The target is an AsnC family transcriptional regulator from Bacteroidota.

Target sequence: MKLDQTDIKLLELLQEDATLNNKELSLHLHLSVAATHERVKKLKTNGYIIKTVALLDRYKIGLGLISFSQVFLKAHTFDVLQEFEKEVILLPEVMECYQIAGSYDFMLRIVTKDMDSYNIFLRHKLSLLPHVNTVHTYFALSEVKSVTAYPLE

Starting nanobody, numbered sequentially along the chain: ELQLVESGGGLVQAGGSLTVSCAASGRPVSEFDPGWSRQAPGKERELVAGISRGGSLYYADTVKGRFTISRDNAKNTLYLQMNSLKPEDTAMYYCAAWDLLTPFIIKMYWGQGTQVTVSG

A model of the two together, with the target as the first chain:
């Protein structure tokens, strides 16, 4: 399925405000409500829109610290990497985990309440993951930009 | 490099006692924050007890009052005295050491483990 320019405008609108209903969307697109409904249905059915979620203010919910951990494993065989991956995805403090092509094996974005909570997480969870050798952690001083909307043509 | 070798595991009856040891070599254990973890079949590894360089103690709630961690810096050895053992204490017990190079860089050392089995 190929996206046309109307589909792209529709996706741009929904990435900024997913609460827009078909009537509101149709006004922006200069389409009938029925045509707009069918396009939204197509985009969801074809998997361009995978889900809709609320974005929370992490400070108000008590998650004041973002950290980035570089994880070095003891070995780099397929089984070792897979065992680490199976366990790391279970940790709710780990918001993102990327396998890195470079000098370390994984980069994790971690959220915790504060530095004390991070230290507890490190000692009780992160360092106990299978095959972990070394962890290098960098703490975010500020969140300069964090966006979810992809640039579209 | 720090090497850790556990010993003293075995079979023990419920209600019994056992001491496991961890011989460190290559570097003094006093340079690290050592501890003990365990892993039962099908379960995640759990930190059971720890002792910081400054002597601060940690125990998991499941073992408080029953287990005692200690270290002998002259023998470069870490101990875990386990009393009032229960079948749920059955696990592979691992000696661990955290090398806190900075607050931001932590290197982990692990032994190969010693099996503790509590029957009854």
């Amino acid at each position: 399925m190929k996206l046309d320019q109307t589909d792209i405008k529709l996706l741009e609108l929904l990435q900024e405000d997913a609460t827009l209903n078909n009537k509101e969307l149709s006004l922006h697109l200069h389409l009938s409500v029925a045509a707009t409904h069918e396009r939204v249905k197509k985009l969801k059915t074809n998997g361009y829109i995978i889900k809709t979620v609320a974005l929370l203010d992490r400070y108000k919910i008590g998650l004041g610290l973002i950290s980035f951990s570089q994880v070095f494993l003891k070995a780099h065989t397929f089984d070792v990497l897979q065992e680490f991956e199976k366990e790391v995805i279970l940790l709710p403090e780990v918001m993102e985990c990327y396998q890195i092509a470079g000098s370390y094996d994984f980069m994790l974005r971690i959220v915790t309440k504060d530095m004390d909570s991070y230290n507890i997480f490190l000692r009780h969870k992160l360092s106990l993951l299978p095959h972990v050798n070394t962890v290098h952690t960098y703490f975010a001083l500020s969140e300069v930009k964090s966006v979810t909307a992809y640039p579209l043509e | 490099e720090l090497q850790l070798v556990e010993s003293g595991g075995g079979l023990v009856q419920a209600g019994g006692s056992l001491t496991v040891s961890c011989a460190a070599s290559g570097r003094p254990v006093s340079e690290f924050d050592p501890g003990w973890s365990r892993q039962a079949p099908g379960k995640e590894r759990e930190l059971v007890a720890g002792i910081s360089r400054g002597g601060s103690l940690y125990y998991a709630d499941t073992v408080k009052g029953r287990f005692t961690i200690s270290r002998d810096n002259a023998k470069n050895t870490l101990y875990l005295q386990m009393n009032s053992l229960k079948p749920e204490d059955t696990a592979m017990y691992y000696c661990a050491a955290w090398d806190l190079l900075t607050p931001f860089i932590i290197k982990m050392y692990w032994g190969q483990g010693t099996q503790v089995t509590v029957s009854g």

All structures and effects of replacements here are computed predictions, not measurements.

The first variant changes the binder's tyrosine 58 to phenylalanine in CDR2 and lysine 107 to serine in CDR3. Predicted binding is reduced. In the starting design, Tyr58 rests against target His124 and Lys107 hydrogen bonds to target Asn133. Serine may be too short to keep that bond, but the variant cannot be placed reliably, and either replacement could be responsible.

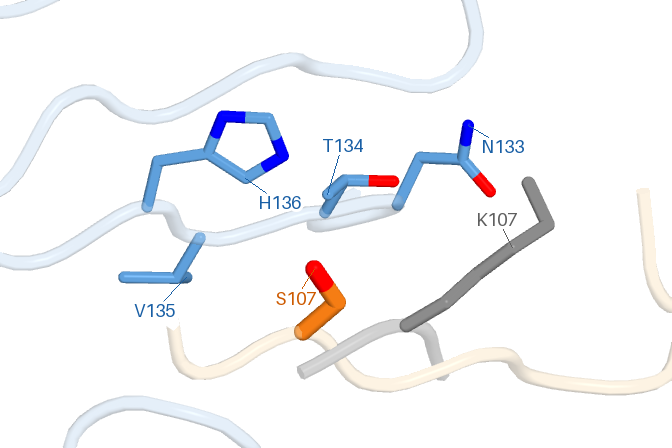
Lysine 107 to serine, with the old side chain in gray, the new one in orange and target Asn133 through His136 in blue. Dashes in these pictures mark polar contacts in a single prediction; the text goes by what most predictions agree on, which may be fewer bonds.

Changing aspartate 33 to asparagine in CDR1 and leucine 100 to valine in CDR3 is predicted to destabilize the complex relative to the start. Binder Asp33 forms a salt bridge with target Arg123, which Leu100 only grazes. Losing the negative charge is a plausible cost, though there is no dependable model of the new contacts.

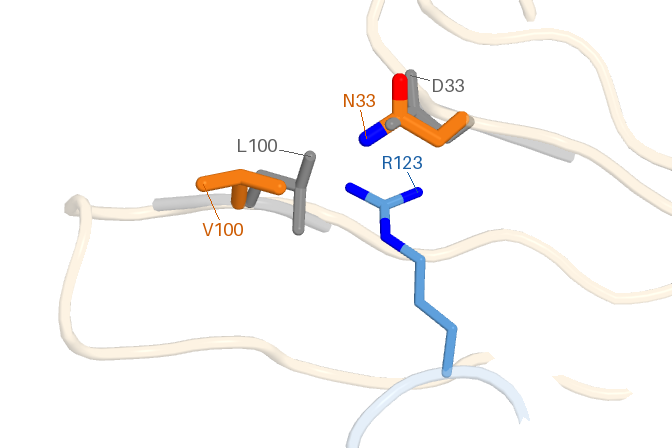
Aspartate 33 to asparagine and leucine 100 to valine, beside target Arg123.

With tryptophan 98 to tyrosine and isoleucine 106 to proline, both in CDR3, the nanobody is expected to be a weaker binder than the start. Trp98 hydrogen bonds to target Ser127, while Ile106 contacts target Leu122 and pairs its backbone with target Val135. Proline lacks an amide hydrogen and suits such strand pairing poorly, but the variant's placement is uncertain and the smaller ring at 98 may also matter.

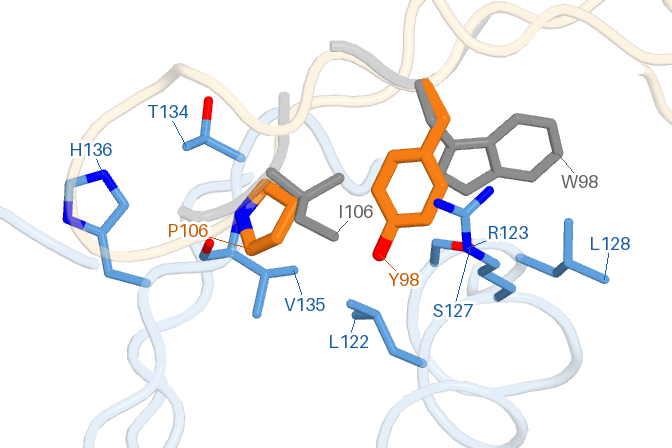
Tryptophan 98 to tyrosine and isoleucine 106 to proline, overlaid on the earlier pose near target Leu122, Ser127 and Val135.

Replacing aspartate 33 with leucine and tyrosine 58 with arginine leaves predicted binding about unchanged, so the start remains the running best. Leu33 merely brushes target Arg123, and Arg58 finds no lasting partner in place of target His124. Binder Trp98 now leans on Arg123, which may offset the missing salt bridge.

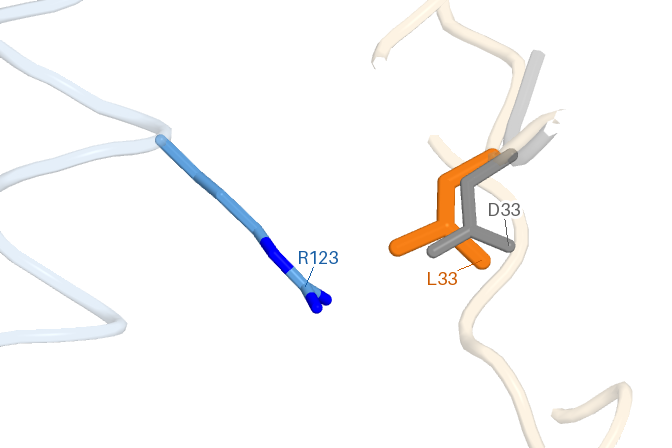
Aspartate 33 to leucine, next to target Arg123.

Next come tyrosine 58 to glutamate and, in CDR3, isoleucine 105 to threonine. The pair is predicted to stabilize the complex, giving a new running best. Where tyrosine simply lay against target His124, Glu58 hydrogen bonds to it and takes over the salt bridge to target Arg123 from binder Asp33. Thr105 retains isoleucine's packing against target His136 and adds a hydrogen bond, while the binder's framework Leu47 settles against Arg123. Both replacements give polar target residues a polar partner, so both may contribute.

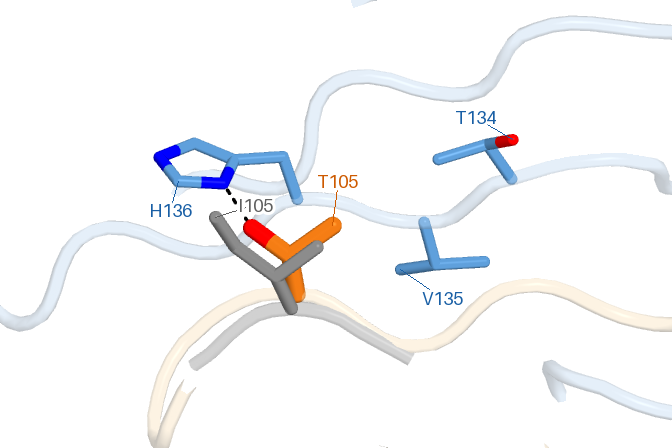
Isoleucine 105 to threonine, with target Thr134, Val135 and His136.

On this new background, methionine 108 to glycine in CDR3 is predicted to be severely damaging. Met108 lies against target Ser127, Val132 and Asn133 and shares a backbone hydrogen bond with Asn133. With glycine, no reliable binding mode emerges, probably because the packing is gone and the backbone is looser.

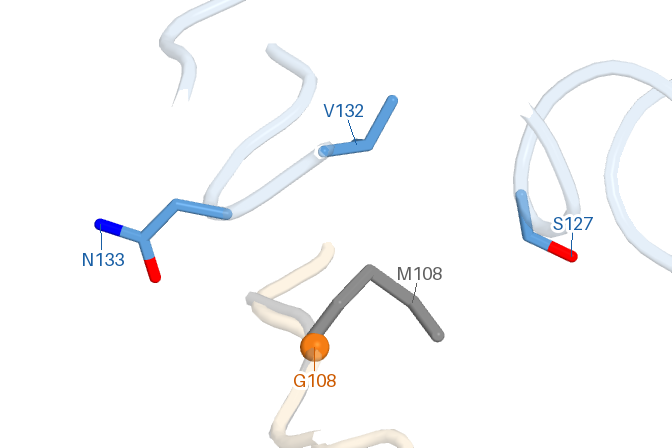
Methionine 108 to glycine, among target Ser127, Val132 and Asn133.

Glutamate 58 to serine is expected to reduce affinity. Serine appears too short to reach target Arg123 and His124, both of which glutamate engages. Binder Leu47 also loses its contact with Arg123, and the return of the Asp33 salt bridge apparently does not make up the difference.

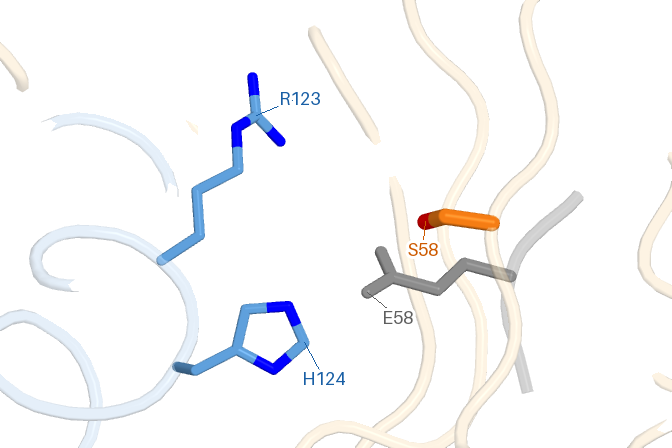
Glutamate 58 to serine, with target Arg123 and His124.

When glutamate 58 to histidine is combined with lysine 107 to threonine, predicted binding is sharply reduced. Histidine cannot reproduce the salt bridge to target Arg123, and threonine may not reach target Asn133 as lysine does. The modelled complex is too uncertain to confirm either explanation.

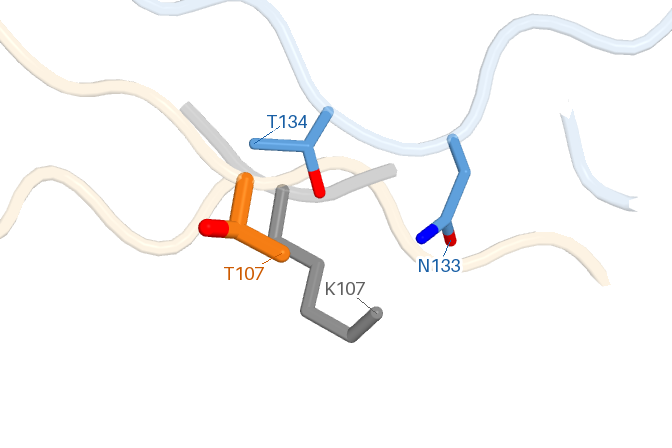
Lysine 107 to threonine, near target Asn133 and Thr134.

Isoleucine 106 to valine is predicted to be advantageous and joins the running best. Valine preserves the contact with target Leu122 and the backbone bond to target Val135, and now also packs against Val135. Both side chains are beta-branched and suit a strand, but the smaller one may sit more snugly.

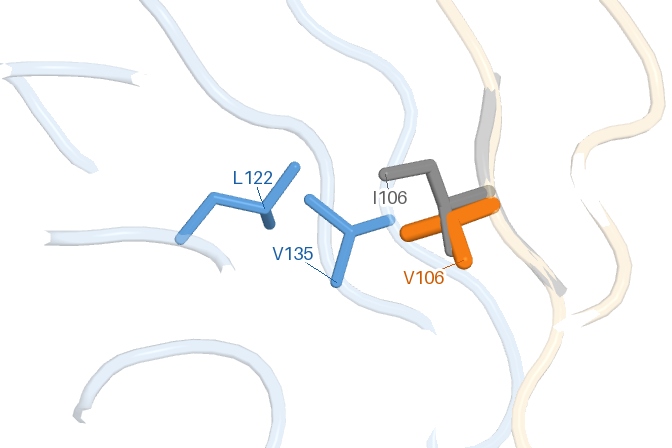
Isoleucine 106 to valine, with target Leu122 and Val135.

Proline 34 to leucine in CDR1, together with leucine 100 to tyrosine, is expected to enhance affinity, and both are carried forward. Neither residue at 34 makes consistent contact with the target. Tyr100 lightly touches target Leu122 and Arg123, whereas Leu100 has no regular partner in this background. Binder Asp33 regains its salt bridge to Arg123, and Trp98 loses contact with target Leu128. The loops may be settling differently, but the contacts do not reveal which replacement helps.

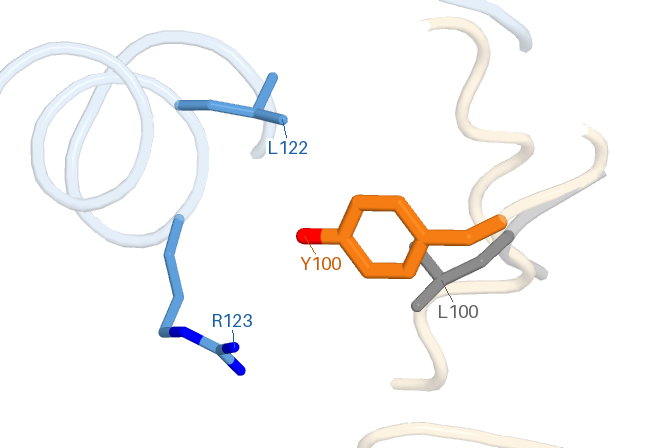
Leucine 100 to tyrosine, beside target Leu122 and Arg123.

A variant carrying valine 106 to tryptophan and methionine 108 to leucine is expected to be a weaker binder. Trp106 keeps valine's contacts and extends to target Leu126, Ser127 and Val132, while Leu108 behaves much like methionine. However, target Arg123 loses its salt bridge with binder Glu58, even as it gains packing from Asp33 and a hydrogen bond from Tyr100. The bulky indole may be shifting the interface, so touching more residues need not mean a better fit.

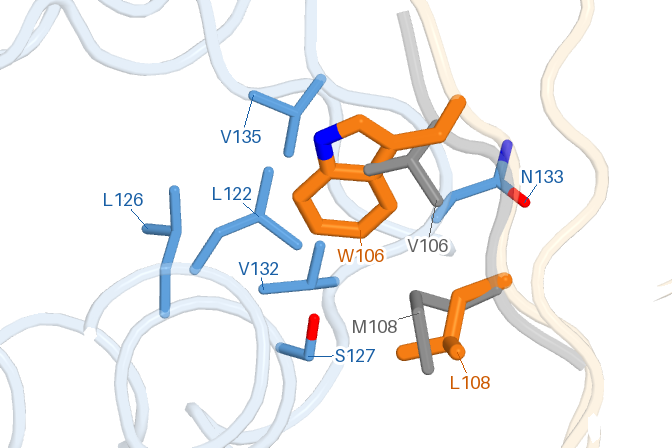
Valine 106 to tryptophan and methionine 108 to leucine, with target Leu122, Leu126, Ser127, Val132, Asn133 and Val135.

Tryptophan 98 to aspartate is predicted to destabilize the complex greatly. Tryptophan lies against target Arg123 and hydrogen bonds to target Ser127, whereas aspartate hardly reaches Ser127. Binder Val106 also comes away from target Leu122, although Met108 picks up target Val132 and Val135. The large ring seems to support the surrounding packing in a way that a small acid cannot, even near an arginine.

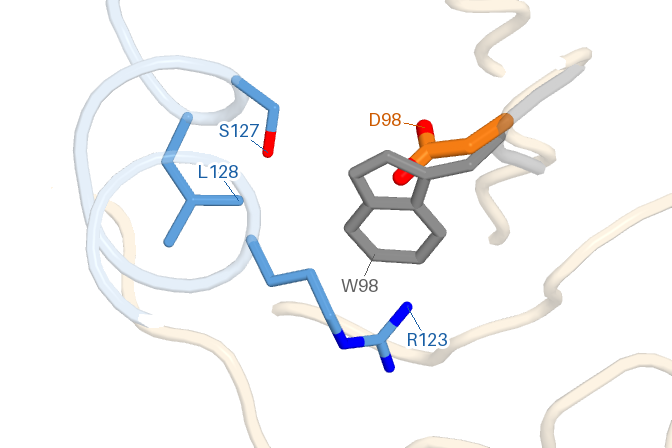
Tryptophan 98 to aspartate, with target Arg123, Ser127 and Leu128.

Glutamate 58 to glutamine is predicted to be tolerated, with no clear gain, so the running best keeps glutamate. Gln58 gives up the salt bridge to target Arg123 and only skims target His124. Binder Tyr100 gains a hydrogen bond to Arg123, which may compensate. The earlier serine variant, with leucine at 100, has no such option.

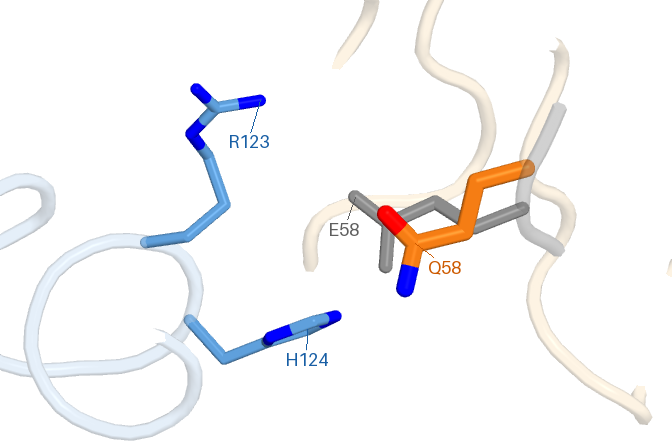
Glutamate 58 to glutamine, near target Arg123 and His124.

Together, threonine 105 to serine and valine 106 to glutamate are expected to reduce affinity substantially. Ser105 maintains threonine's packing and hydrogen bond with target His136. Glu106 holds the backbone bond to target Val135 but no longer packs against it, and binder Glu58 loses its salt bridge to target Arg123. A charge pressed against the target's hydrophobic Leu122 is the likelier cause, although neither replacement is tested alone.

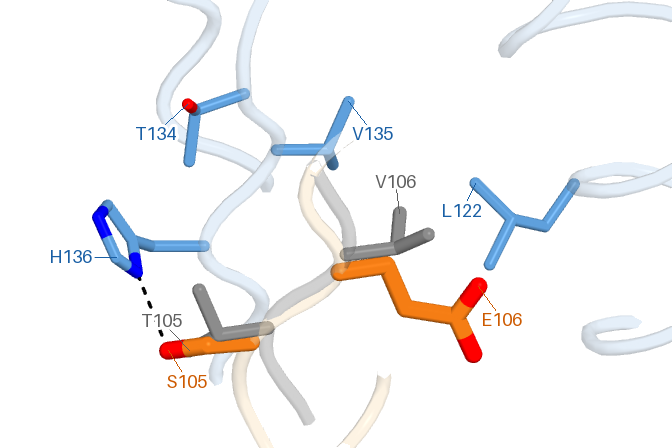
Threonine 105 to serine and valine 106 to glutamate, with target Leu122, Thr134, Val135 and His136.

With phenylalanine 104 to threonine in CDR3, predicted binding is essentially unchanged, and phenylalanine stays. Both residues make a backbone hydrogen bond with target Thr137 and rest against target Phe139, suggesting that the aromatic ring is dispensable here.

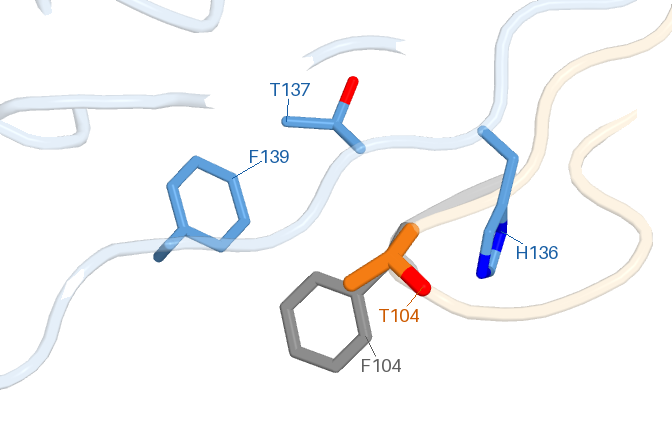
Phenylalanine 104 to threonine, alongside target His136, Thr137 and Phe139.

The best design overall carries Leu34, Glu58, Tyr100, Thr105 and Val106, and is expected to be a much stronger binder than the start: ELQLVESGGGLVQAGGSLTVSCAASGRPVSEFDLGWSRQAPGKERELVAGISRGGSLEYADTVKGRFTISRDNAKNTLYLQMNSLKPEDTAMYYCAAWDYLTPFTVKMYWGQGTQVTVSG

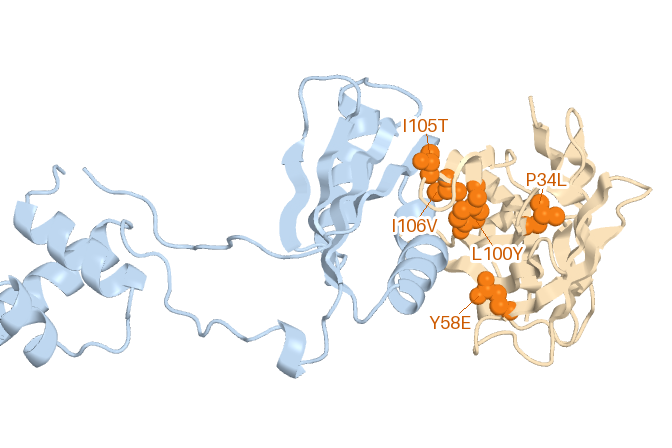
The whole final complex, with the target in pale blue, the binder in pale orange and side chains that differ from the start as orange spheres.

For this target, the predictions favor a CDR3 that pairs with the target's strand, with the backbone of binder positions 104, 106 and 108 bonding to target Thr137, Val135 and Asn133. Along that stretch, they favor a compact hydrophobic residue at 106, with valine the best tried, and a side chain long enough to pack at 108, such as methionine. Threonine at 105 offers target His136 a hydrogen bond, though its benefit is not isolated, and 104 accepts either phenylalanine or threonine.

Against the target's helical residues, the favored design places Trp98 on target Arg123 and Ser127, supported by framework Leu47 on target Arg123 and His124 and framework Trp110 on target Leu128. It also gives Arg123 acidic partners in binder Asp33 and Glu58, although glutamine serves at 58 in the background containing Tyr100.

The clearest things to avoid are aspartate at 98, glycine at 108 and serine at 58. Proline, tryptophan or glutamate at 106, and shorter side chains in place of Lys107, also look unfavorable, but each appears only alongside a second replacement.